The most distinctive feature of this site on septation protein SpoVG is an arginine that the binder surrounds from both of its chains. The heavy chain offers it acidic, polar and greasy side chains, and the light chain approaches from the other side. The binder is an antibody Fv, whose heavy and light variable domains are marked H: and L: below.

Target, septation protein SpoVG: MQITDIKVRKLFNEGPMKAIVSVTFDGQLAVHDIKVIYARDKFFIVMPSRKNPDETYRDIVHPINAQFRGVLESAVVEAYEAALAQQEAEQAQAAAEAKEAEGTATV

Starting binder: VH: EVQLEESGPELVRPGTSVKISCKASGYNFEGYSIGWVKQRPGHGFEWIGDILIFNGKTTNNEKFRGKAILTADTSSSTAYMQLSSLTSEDSAVYFCARDDLLKLRLDYWGQGTSVTVSS VL: DIVLTQAAFSNPVTLGASASISCRSSKSLLDGNGITYLYWYLQKPGQSPQLLIYQLSKLFSGAPDRFSGSGSGTDFTLRISRVEAEDVGVYYCAQGVQSPITFGGGTKLEIK

Co-folded model of the target and the binder:
């Protein structure tokens, strides 16, 4: 089973939840609502889950072995880091352009 | 029923090591983290660290760097904490607790393991 | 490290009355998503801690609904309506998102 696409759906600026991600497997199956969490000085992922009537949570889908869970987590966290770096680069570029325009207008 | 069962009391000598076990049952062990907490009279609770079960990644409180080593065995649903170079300050009750990563809470706790370091 | 401060003893209460236990944090526990990462635990004599309240005000499954949590980003209150004899123990506040996880010093509930 191959990870063929990872799409960062939402980035969060504050708090332990950093992103919501969709992952496509073998170009055929997409899993939505995978969460990227930073807490306890580490990144990890949380699989989509359903709240049962007894207030317990059960994963709707999960990796069934530790090797693939590790592969999935590493790939998702890397995609998050790339998306964050891209967002920061775009914000830095926009700020530089605004400062340049401001300086041009006043000069 | 979620249960965490810790190993029994330990009476040990200074300078030795001890390994405490925490056997989990009643839930998907790989889906959670296990945290470890120290309790002494007059010092309250001190968080030692935790381990992500599915990948073995750990985080330690800086105060316990080099003191505590956290491991897990998924085949037996058991987490371990090894304390090294024991001194009288390591005499305490040690708890394991399940960390619900979605809610970031230590929800179910073991019964505690008493460690006594005496010369 | 985030320091959580509690008085060592509550004001004594009679059975069936309400009680309040306070906790103060050295830093705000409110994040930008509107979530406050404060937790309340009860440790009964000779027992391990039991989670009562998580994320400021959410009641943990199995905790009696006479417990409630409230507060601001730095000042927090656990309220117990209709105190029962089984509520005797030490109550701890905690924060659990920033490393290291830290606990208050505990407040012993006194019943007169």
């Amino acid at each position: 089973m191959q990870i063929t696409d990872i799409k960062v759906r939402k980035l969060f600026n504050e708090g332990p939840m950093k992103a919501i991600v969709s992952v496509t497997f073998d170009g055929q199956l997409a899993v939505h609502d995978i969460k990227v969490i930073y807490a306890r000085d580490k990144f990890f992922i949380v699989m989509p889950s359903r709240k049962n009537p007894d207030e317990t949570y059960r994963d709707i889908v999960h990796p069934i072995n530790a090797q693939f869970r590790g592969v999935l987590e590493s790939a998702v966290v890397e995609a998050y880091e790339a998306a964050l770096a891209q967002q920061e680069a775009e914000q830095a570029q926009a700020a530089a352009e605004a400062k340049e325009a401001e300086g041009t207008a006043t000069v | 029923e979620v249960q965490l069962e810790e190993s029994g009391p330990e009476l040990v000598r200074p300078g030795t090591s001890v390994k405490i076990s925490c056997k989990a049952s009643g839930y998907n062990f790989e889906g959670y983290s296990i945290g470890w907490v120290k309790q002494r009279p007059g010092h309250g609770f001190e968080w030692i660290g935790d381990i992500l079960i599915f990948n073995g990644k750990t985080t330690n409180n800086e105060k316990f760097r080099g003191k505590a080593i956290l491991t897990a065995d998924t085949s037996s649903s058991t987490a371990y904490m090894q304390l090294s170079s024991l001194t009288s300050e390591d005499s305490a009750v040690y708890f394991c607790a399940r960390d619900d990563l979605l809610k970031l809470r230590l929800d179910y706790w073991g019964q505690g393991t008493s460690v006594t370091v005496s010369s | 490290d985030i320091v959580l401060t509690q008085a060592a003893f509550s004001n004594p209460v009679t059975l069936g009355a309400s009680a309040s236990i306070s906790c103060r944090s050295s830093k705000s526990l409110l994040d930008g998503n509107g979530i406050t990462y404060l937790y309340w635990y009860l440790q009964k004599p000779g027992q391990s801690p039991q989670l009562l309240i998580y994320q400021l005000s959410k009641l943990f499954s199995g905790a009696p609904d006479r417990f409630s949590g409230s507060g601001s980003g730095t000042d927090f209150t656990l309220r117990i309506s209709r105190v029962e004899a089984e509520d005797v123990g030490v109550y701890y506040c905690a924060q659990g998102v920033q490393s290291p996880i830290t606990f208050g010093g505990g407040t012993k509930l006194e019943i007169k």

Residues are numbered sequentially along each chain as shown, not by an antibody numbering scheme. No binding was measured for anything described here; structures and effects alike are computed predictions.

The arginine is the target's R40. In the starting model, H:D50 and H:D99 formed salt bridges with it, and H:T59, H:L104 and L:I101 lay against it. Near R40 were the basic K42, the aromatic F44 and the acidic E73, the last reached by H:N55 and H:K57. The light chain also met a loop containing E14, G15 and P16. This starting binder was the first template.

### Mutant 1: H:N55R, L:Y37F, L:S61T

Once H:N55R, L:Y37F and L:S61T were in the sequence, predicted affinity was lower, and the template stayed. H:N55, in CDR-H2, had hydrogen-bonded to the target's E73; L:Y37, in CDR-L1, had rested on P16; L:S61, in CDR-L2, had no steady contact. The mutant gave no trustworthy bound model. Arginine could in principle pair with E73, and phenylalanine keeps the aromatic ring, so the contacts do not explain the loss.

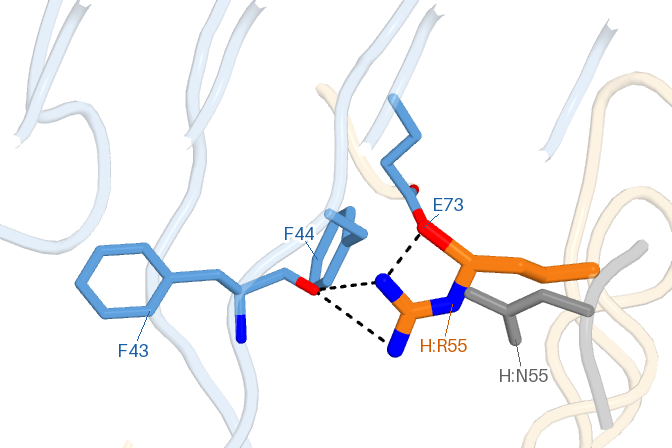
H:N55R with target residues F43, F44 and E73; the old side chain is gray, the new one orange and the target blue. These views use one predicted model apiece and draw its polar contacts as dashes; a bond that most other predictions lack is treated as absent in the text.

### Mutant 2: H:D50Q, L:D31V, L:G96F

As long as H:D50Q, L:D31V and L:G96F were included, the binder was predicted to underperform the template, which was kept. H:D50, in CDR-H2, had formed salt bridges with the target's R40 and K42. L:D31, in CDR-L1, had sat against G15, and L:G96, in CDR-L3, had made a backbone hydrogen bond to R40. No reliable arrangement of the mutant was obtained. A likely contributor was glutamine's lack of the negative charge that had faced two basic residues, though the three mutations were not separated.

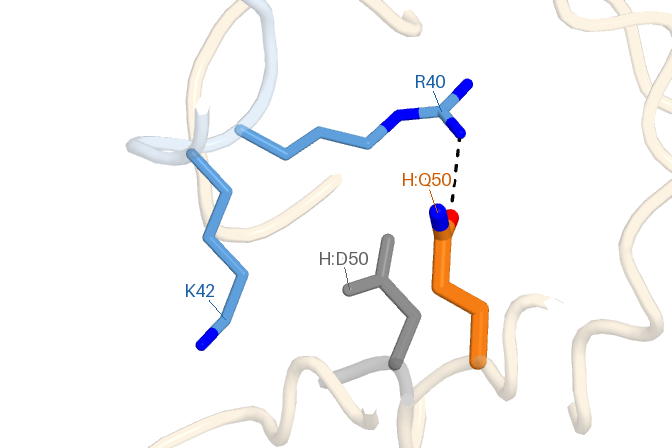
H:D50Q with target residues R40 and K42.

### Mutant 3: H:N55K, L:G32K, L:S99R

The trio H:N55K, L:G32K and L:S99R was modelled as a downgrade to binding, so the template did not change. H:N55 had hydrogen-bonded to the target's E73, L:G32 in CDR-L1 had made a backbone hydrogen bond to E14, and L:S99 in CDR-L3 had hydrogen-bonded to D41. The new contacts could not be modelled with confidence. Opposite charges were available at E73, E14 and D41, yet three added positive charges brought no predicted benefit; one possible reason is that L:R99 would have come near the like-charged R40.

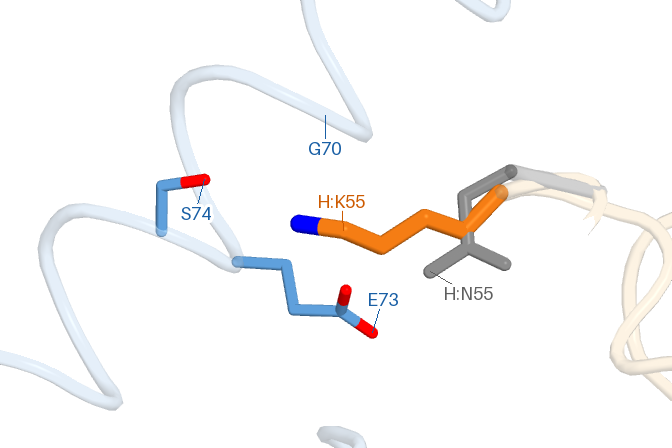
H:N55K, laid onto the earlier design's pose, with target residues G70, E73 and S74.

### Mutant 4: L:Y37G, L:I101E

When L:Y37G and L:I101E were put into the binder, computed affinity for the target fell, and the template was retained. L:Y37 had covered the target's P16, while L:I101, in CDR-L3, had lain along R40. The bound model was again too uncertain to read new contacts from. Glycine has no side chain with which to cover P16, which may have mattered. Glutamate's charge is opposite to that of R40, but any attraction did not rescue the pair.

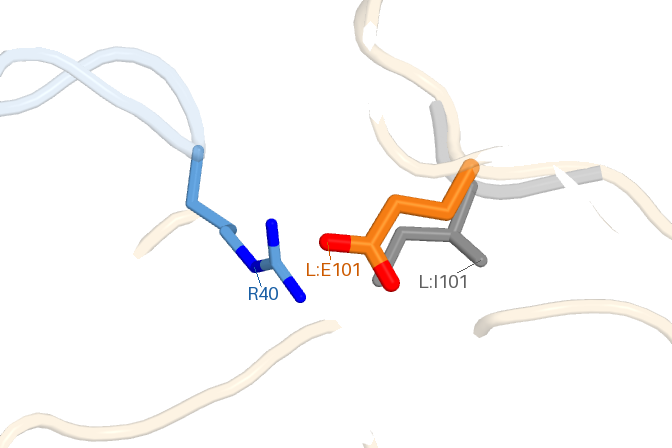
L:I101E, laid onto the earlier design's pose, with target residue R40.

### Mutant 5: L:D31V, L:Y37I, L:G96Y

Once L:D31V, L:Y37I and L:G96Y were in the sequence, affinity was predicted to be lower, leaving the template in place. These light-chain positions had met, in turn, the target's G15, P16 and R40, the last through the backbone of L:G96. The model gave no dependable replacement contacts. Tyrosine is far larger than glycine and may have crowded the close approach of L:G96 to R40, but the individual effects remain unknown.

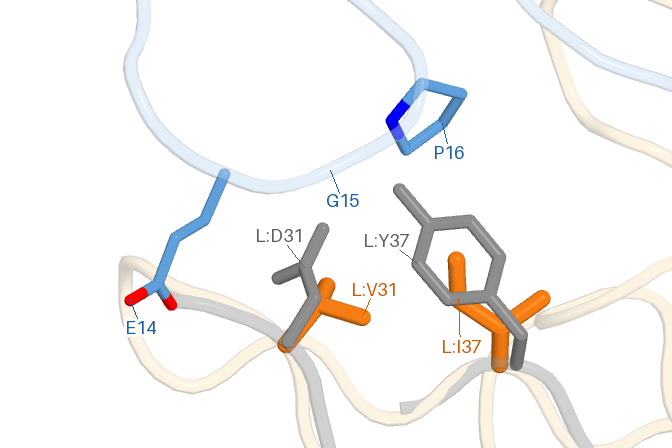
L:D31V and L:Y37I, laid onto the earlier design's pose, with target residues E14, G15 and P16.

### Mutant 6: H:F54L, H:L104Y

As long as H:F54L and H:L104Y were included, the mutant was expected to underperform the template, which carried on unaltered. H:F54, in CDR-H2, had packed against the target's R69 and E73. H:L104, in CDR-H3, had filled a space beside P16, A39 and R40. No confident bound structure emerged. Tyrosine is bulkier and more polar than leucine, so it may have fitted that space poorly; the share owed to H:F54L cannot be told.

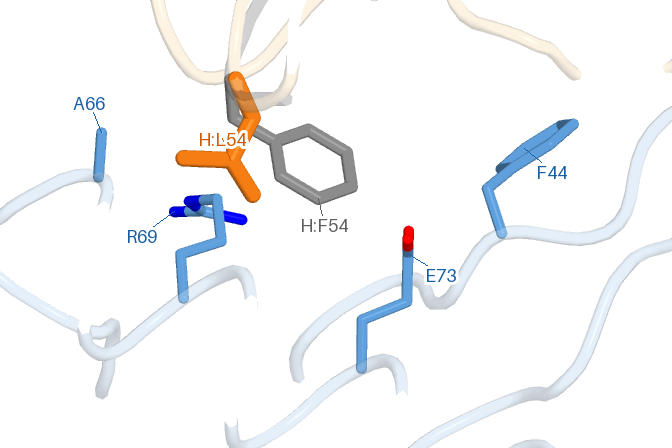
H:F54L, laid onto the earlier design's pose, with target residues F44, A66, R69 and E73.

### Mutant 7: H:N55L, H:D99I, H:L102R

The combination of H:N55L, H:D99I and H:L102R was predicted to be a downgrade to binding, and the template stood. H:N55 had hydrogen-bonded to the target's E73, H:D99 in CDR-H3 had formed a salt bridge with R40, and H:L102 in the same loop had packed on K35 and Y57. The mutant's own contacts could not be resolved. Electrostatics offer a plausible reason: isoleucine cannot pair with R40, and an arginine at 102 would have faced the like-charged K35.

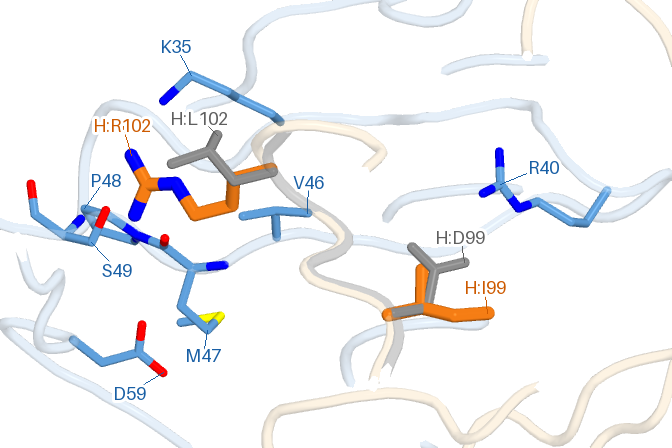
H:L102R and H:D99I, laid onto the earlier design's pose, with target residues K35, R40, V46, M47, P48, S49 and D59.

### Mutant 8: H:R105T, L:S99T

When H:R105T and L:S99T were put into the binder, predicted affinity for the target rose, and this mutant became the template. H:R105, in CDR-H3, had only grazed the target's R40, and H:T105 did the same. The side chain of L:S99 had hydrogen-bonded to D41; that of L:T99 bonded to the backbone of R40 and packed on D41. H:L104 gained a backbone hydrogen bond to R40, while H:K57 lost its salt bridge with E73. Removing a positive charge near R40 may have helped, but the two mutations were not tested apart.

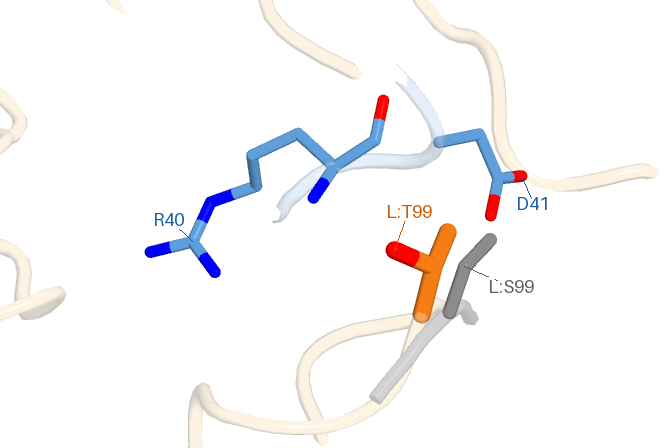
L:S99T with target residues R40 and D41.

### Mutant 9: H:G31R, H:F54Q, L:I101V

Once H:G31R, H:F54Q and L:I101V were in the sequence, predicted affinity was much higher, and the mutant took over as the template. H:G31, in CDR-H1, had scarcely met the target's R69; H:R31 packed on Y57 and formed a salt bridge with D59. H:F54 had packed on R69 and E73, whereas the side chain of H:Q54 hydrogen-bonded to the backbone of I45. L:V101 still lay against R40.

The whole pose shifted. H:K57 regained its salt bridge with E73 and H:L101 gained packing on A39 and R40, while H:D50 lost its salt bridge with R40. The new charge pair with D59 is a reasonable partial explanation, but no single mutation can be credited.

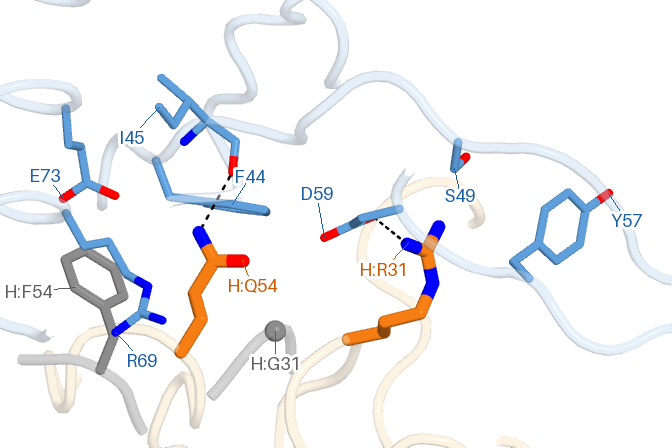
H:F54Q and H:G31R with target residues F44, I45, S49, Y57, D59, R69 and E73.

### Mutant 10: H:S33A, L:D31E

As long as H:S33A and L:D31E were included, the binder was predicted to track the template closely, and the template was not replaced. H:S33, in CDR-H1, had no steady contact, and neither did H:A33. L:D31 had placed its negative charge near the target's E14, and L:E31 did likewise. L:N33 lost its hydrogen bond to the backbone of E14. Keeping the same charge at L:31 probably limited the change.

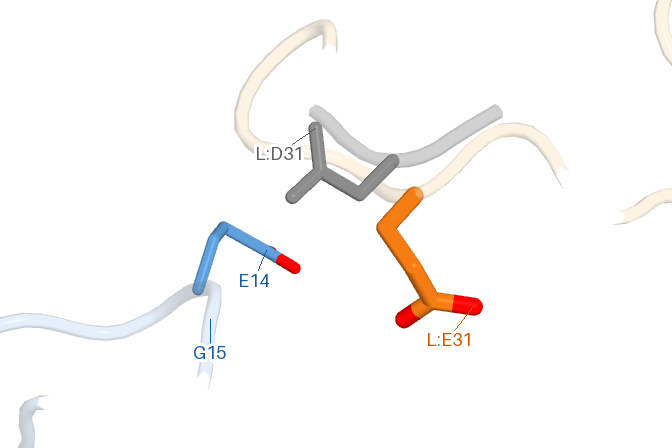
L:D31E with target residues E14 and G15.

### Mutant 11: H:L102I, L:D31E, L:V97K

The set H:L102I, L:D31E and L:V97K was modelled as neutral for binding, so the template remained. H:I102 packed on the target's I37 just as H:L102 had, a like-for-like greasy exchange that fits the small effect. L:E31 stayed near the like-charged E14 but also gained contacts with G15. L:V97, in CDR-L3, had no steady contact before or after becoming lysine. Elsewhere, L:G32 and L:N33 lost their hydrogen bonds to E14, while H:L104 gained packing on R40.

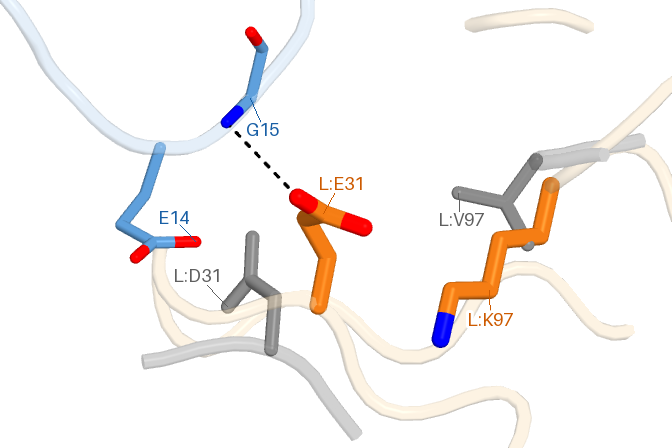
L:D31E and L:V97K with target residues E14 and G15.

### Mutant 12: H:L101Y

When H:L101Y was put into the binder, computed affinity for the target rose, and the mutant became the template. H:L101, in CDR-H3, had packed on the target's A39, R40 and F44. H:Y101 packed on F44 and V46 instead, and the neighbouring H:L102 lost its contact with I37. This mutation was made alone, so the predicted gain belongs to it. The likely reason is that an aromatic ring suits the aromatic and greasy surface of F44 and V46.

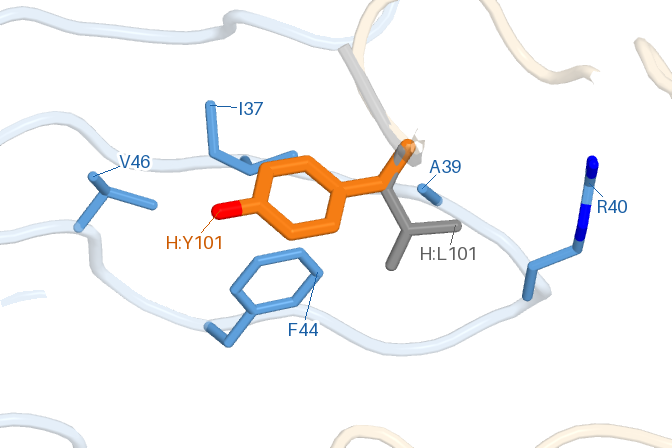
H:L101Y with target residues I37, A39, R40, F44 and V46.

### Mutant 13: H:L104I, L:T99H

Once H:L104I and L:T99H were in the sequence, predicted affinity was lower, and the template was kept. H:I104 still packed on the target's P16 but lacked the backbone hydrogen bond to R40 that H:L104 had made. L:T99 had packed on R40 and D41 and hydrogen-bonded to D41; L:H99 kept only packing on D41. H:T59 also lost its contact with D41. The weaker hold around R40 and D41 fits the prediction, though either mutation could have been responsible.

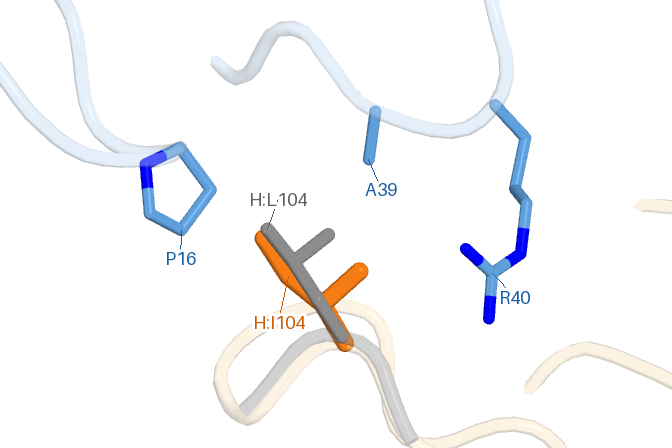
H:L104I with target residues P16, A39 and R40.

### Mutant 14: H:T58W, H:T59Y, L:G32N

As long as H:T58W, H:T59Y and L:G32N were included, the mutant was predicted to fall far behind the template, which stayed in place. H:T58, in CDR-H2, had merely brushed the target's K42. Beside it, H:T59 had packed on R40 and D41 and hydrogen-bonded to K42 and to the backbone of R40. L:G32 had made a backbone hydrogen bond to E14. No credible bound model was found. Two large aromatic residues in place of small threonines may have been too bulky for this close contact.

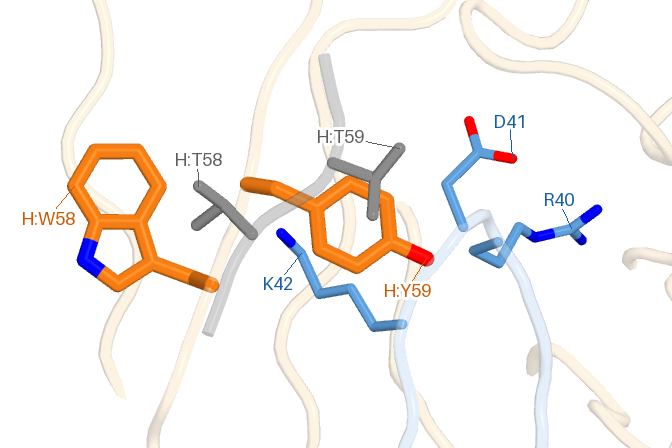
H:T59Y and H:T58W with target residues R40, D41 and K42.

### Mutant 15: H:N55E, H:L104K, L:G96S

The group H:N55E, H:L104K and L:G96S was predicted to be a severe downgrade to binding, and the template was unchanged. H:N55 had hydrogen-bonded to the target's E73; H:E55 packed on R69 but set its negative charge near that of E73, a probable source of repulsion. H:K104 kept its packing on P16, yet both it and L:S96 lost the backbone hydrogen bonds to R40 made by the residues they replaced. H:D50 gained a salt bridge with R40, which did not offset the rest.

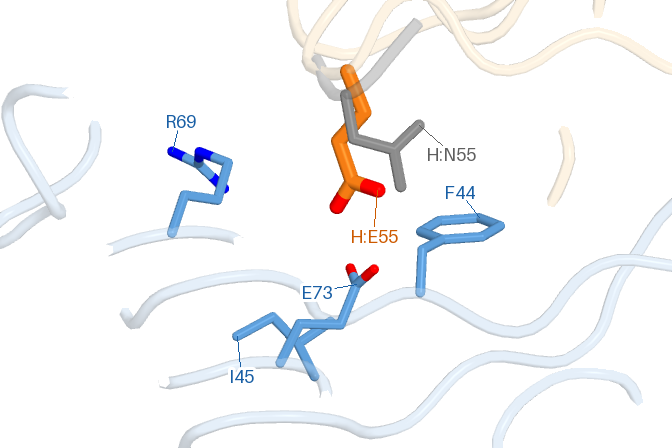
H:N55E with target residues F44, I45, R69 and E73.

### The final design

The best design was therefore the template set by H:L101Y, which also carried H:R105T, L:S99T, H:G31R, H:F54Q and L:I101V. It was predicted to bind far better than the starting binder.

Final binder: VH: EVQLEESGPELVRPGTSVKISCKASGYNFERYSIGWVKQRPGHGFEWIGDILIQNGKTTNNEKFRGKAILTADTSSSTAYMQLSSLTSEDSAVYFCARDDYLKLTLDYWGQGTSVTVSS VL: DIVLTQAAFSNPVTLGASASISCRSSKSLLDGNGITYLYWYLQKPGQSPQLLIYQLSKLFSGAPDRFSGSGSGTDFTLRISRVEAEDVGVYYCAQGVQTPVTFGGGTKLEIK

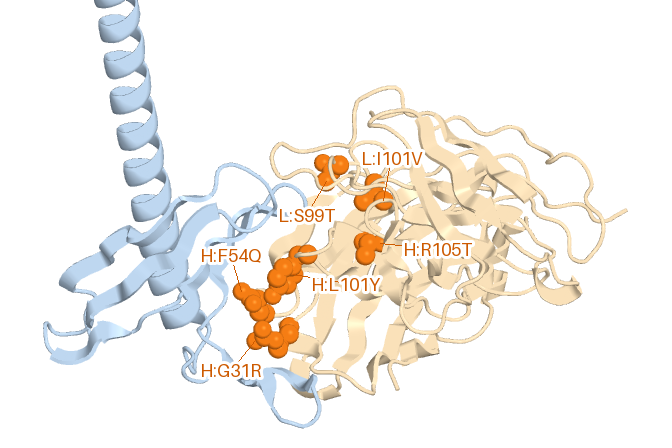
The whole final complex, with the target pale blue, the binder pale orange and the side chains that differ from the start as orange spheres.

### What this target wants from a binder

The predictions favored a binder that closes around R40 from both chains. Acids suited H:50 and H:99, near R40 and K42; the mutants that removed either charge were predicted to be worse, though always with other changes present. H:T59 supplied a small polar side chain, and the one mutant with a large aromatic there fared far worse, again in company.

At H:101, the clearest lesson, tyrosine was favored over leucine against F44 and V46. Arginine at H:31, facing Y57 and D59, and glutamine at H:54, reaching the backbone of I45, arrived together in a large predicted gain, so each is promising but unproven alone. H:K57 offered a matching charge to E73.

Several positions were best left alone. H:N55 did not improve as arginine, lysine, leucine or glutamate, nor H:L104 as tyrosine, isoleucine or lysine. L:G96, whose backbone met R40, was never improved by a side chain, large or small. L:99 favored threonine's small hydroxyl-bearing side chain, while arginine and histidine appeared only in weaker mutants. L:101 tolerated valine beside R40, but glutamate came with a loss. All of these rest on combined mutations.

What to avoid, on these predictions, is stripping the acids that face R40 and K42, placing a negative charge beside E73, crowding the close contacts around R40, and assuming that an opposite charge will help wherever one seems possible.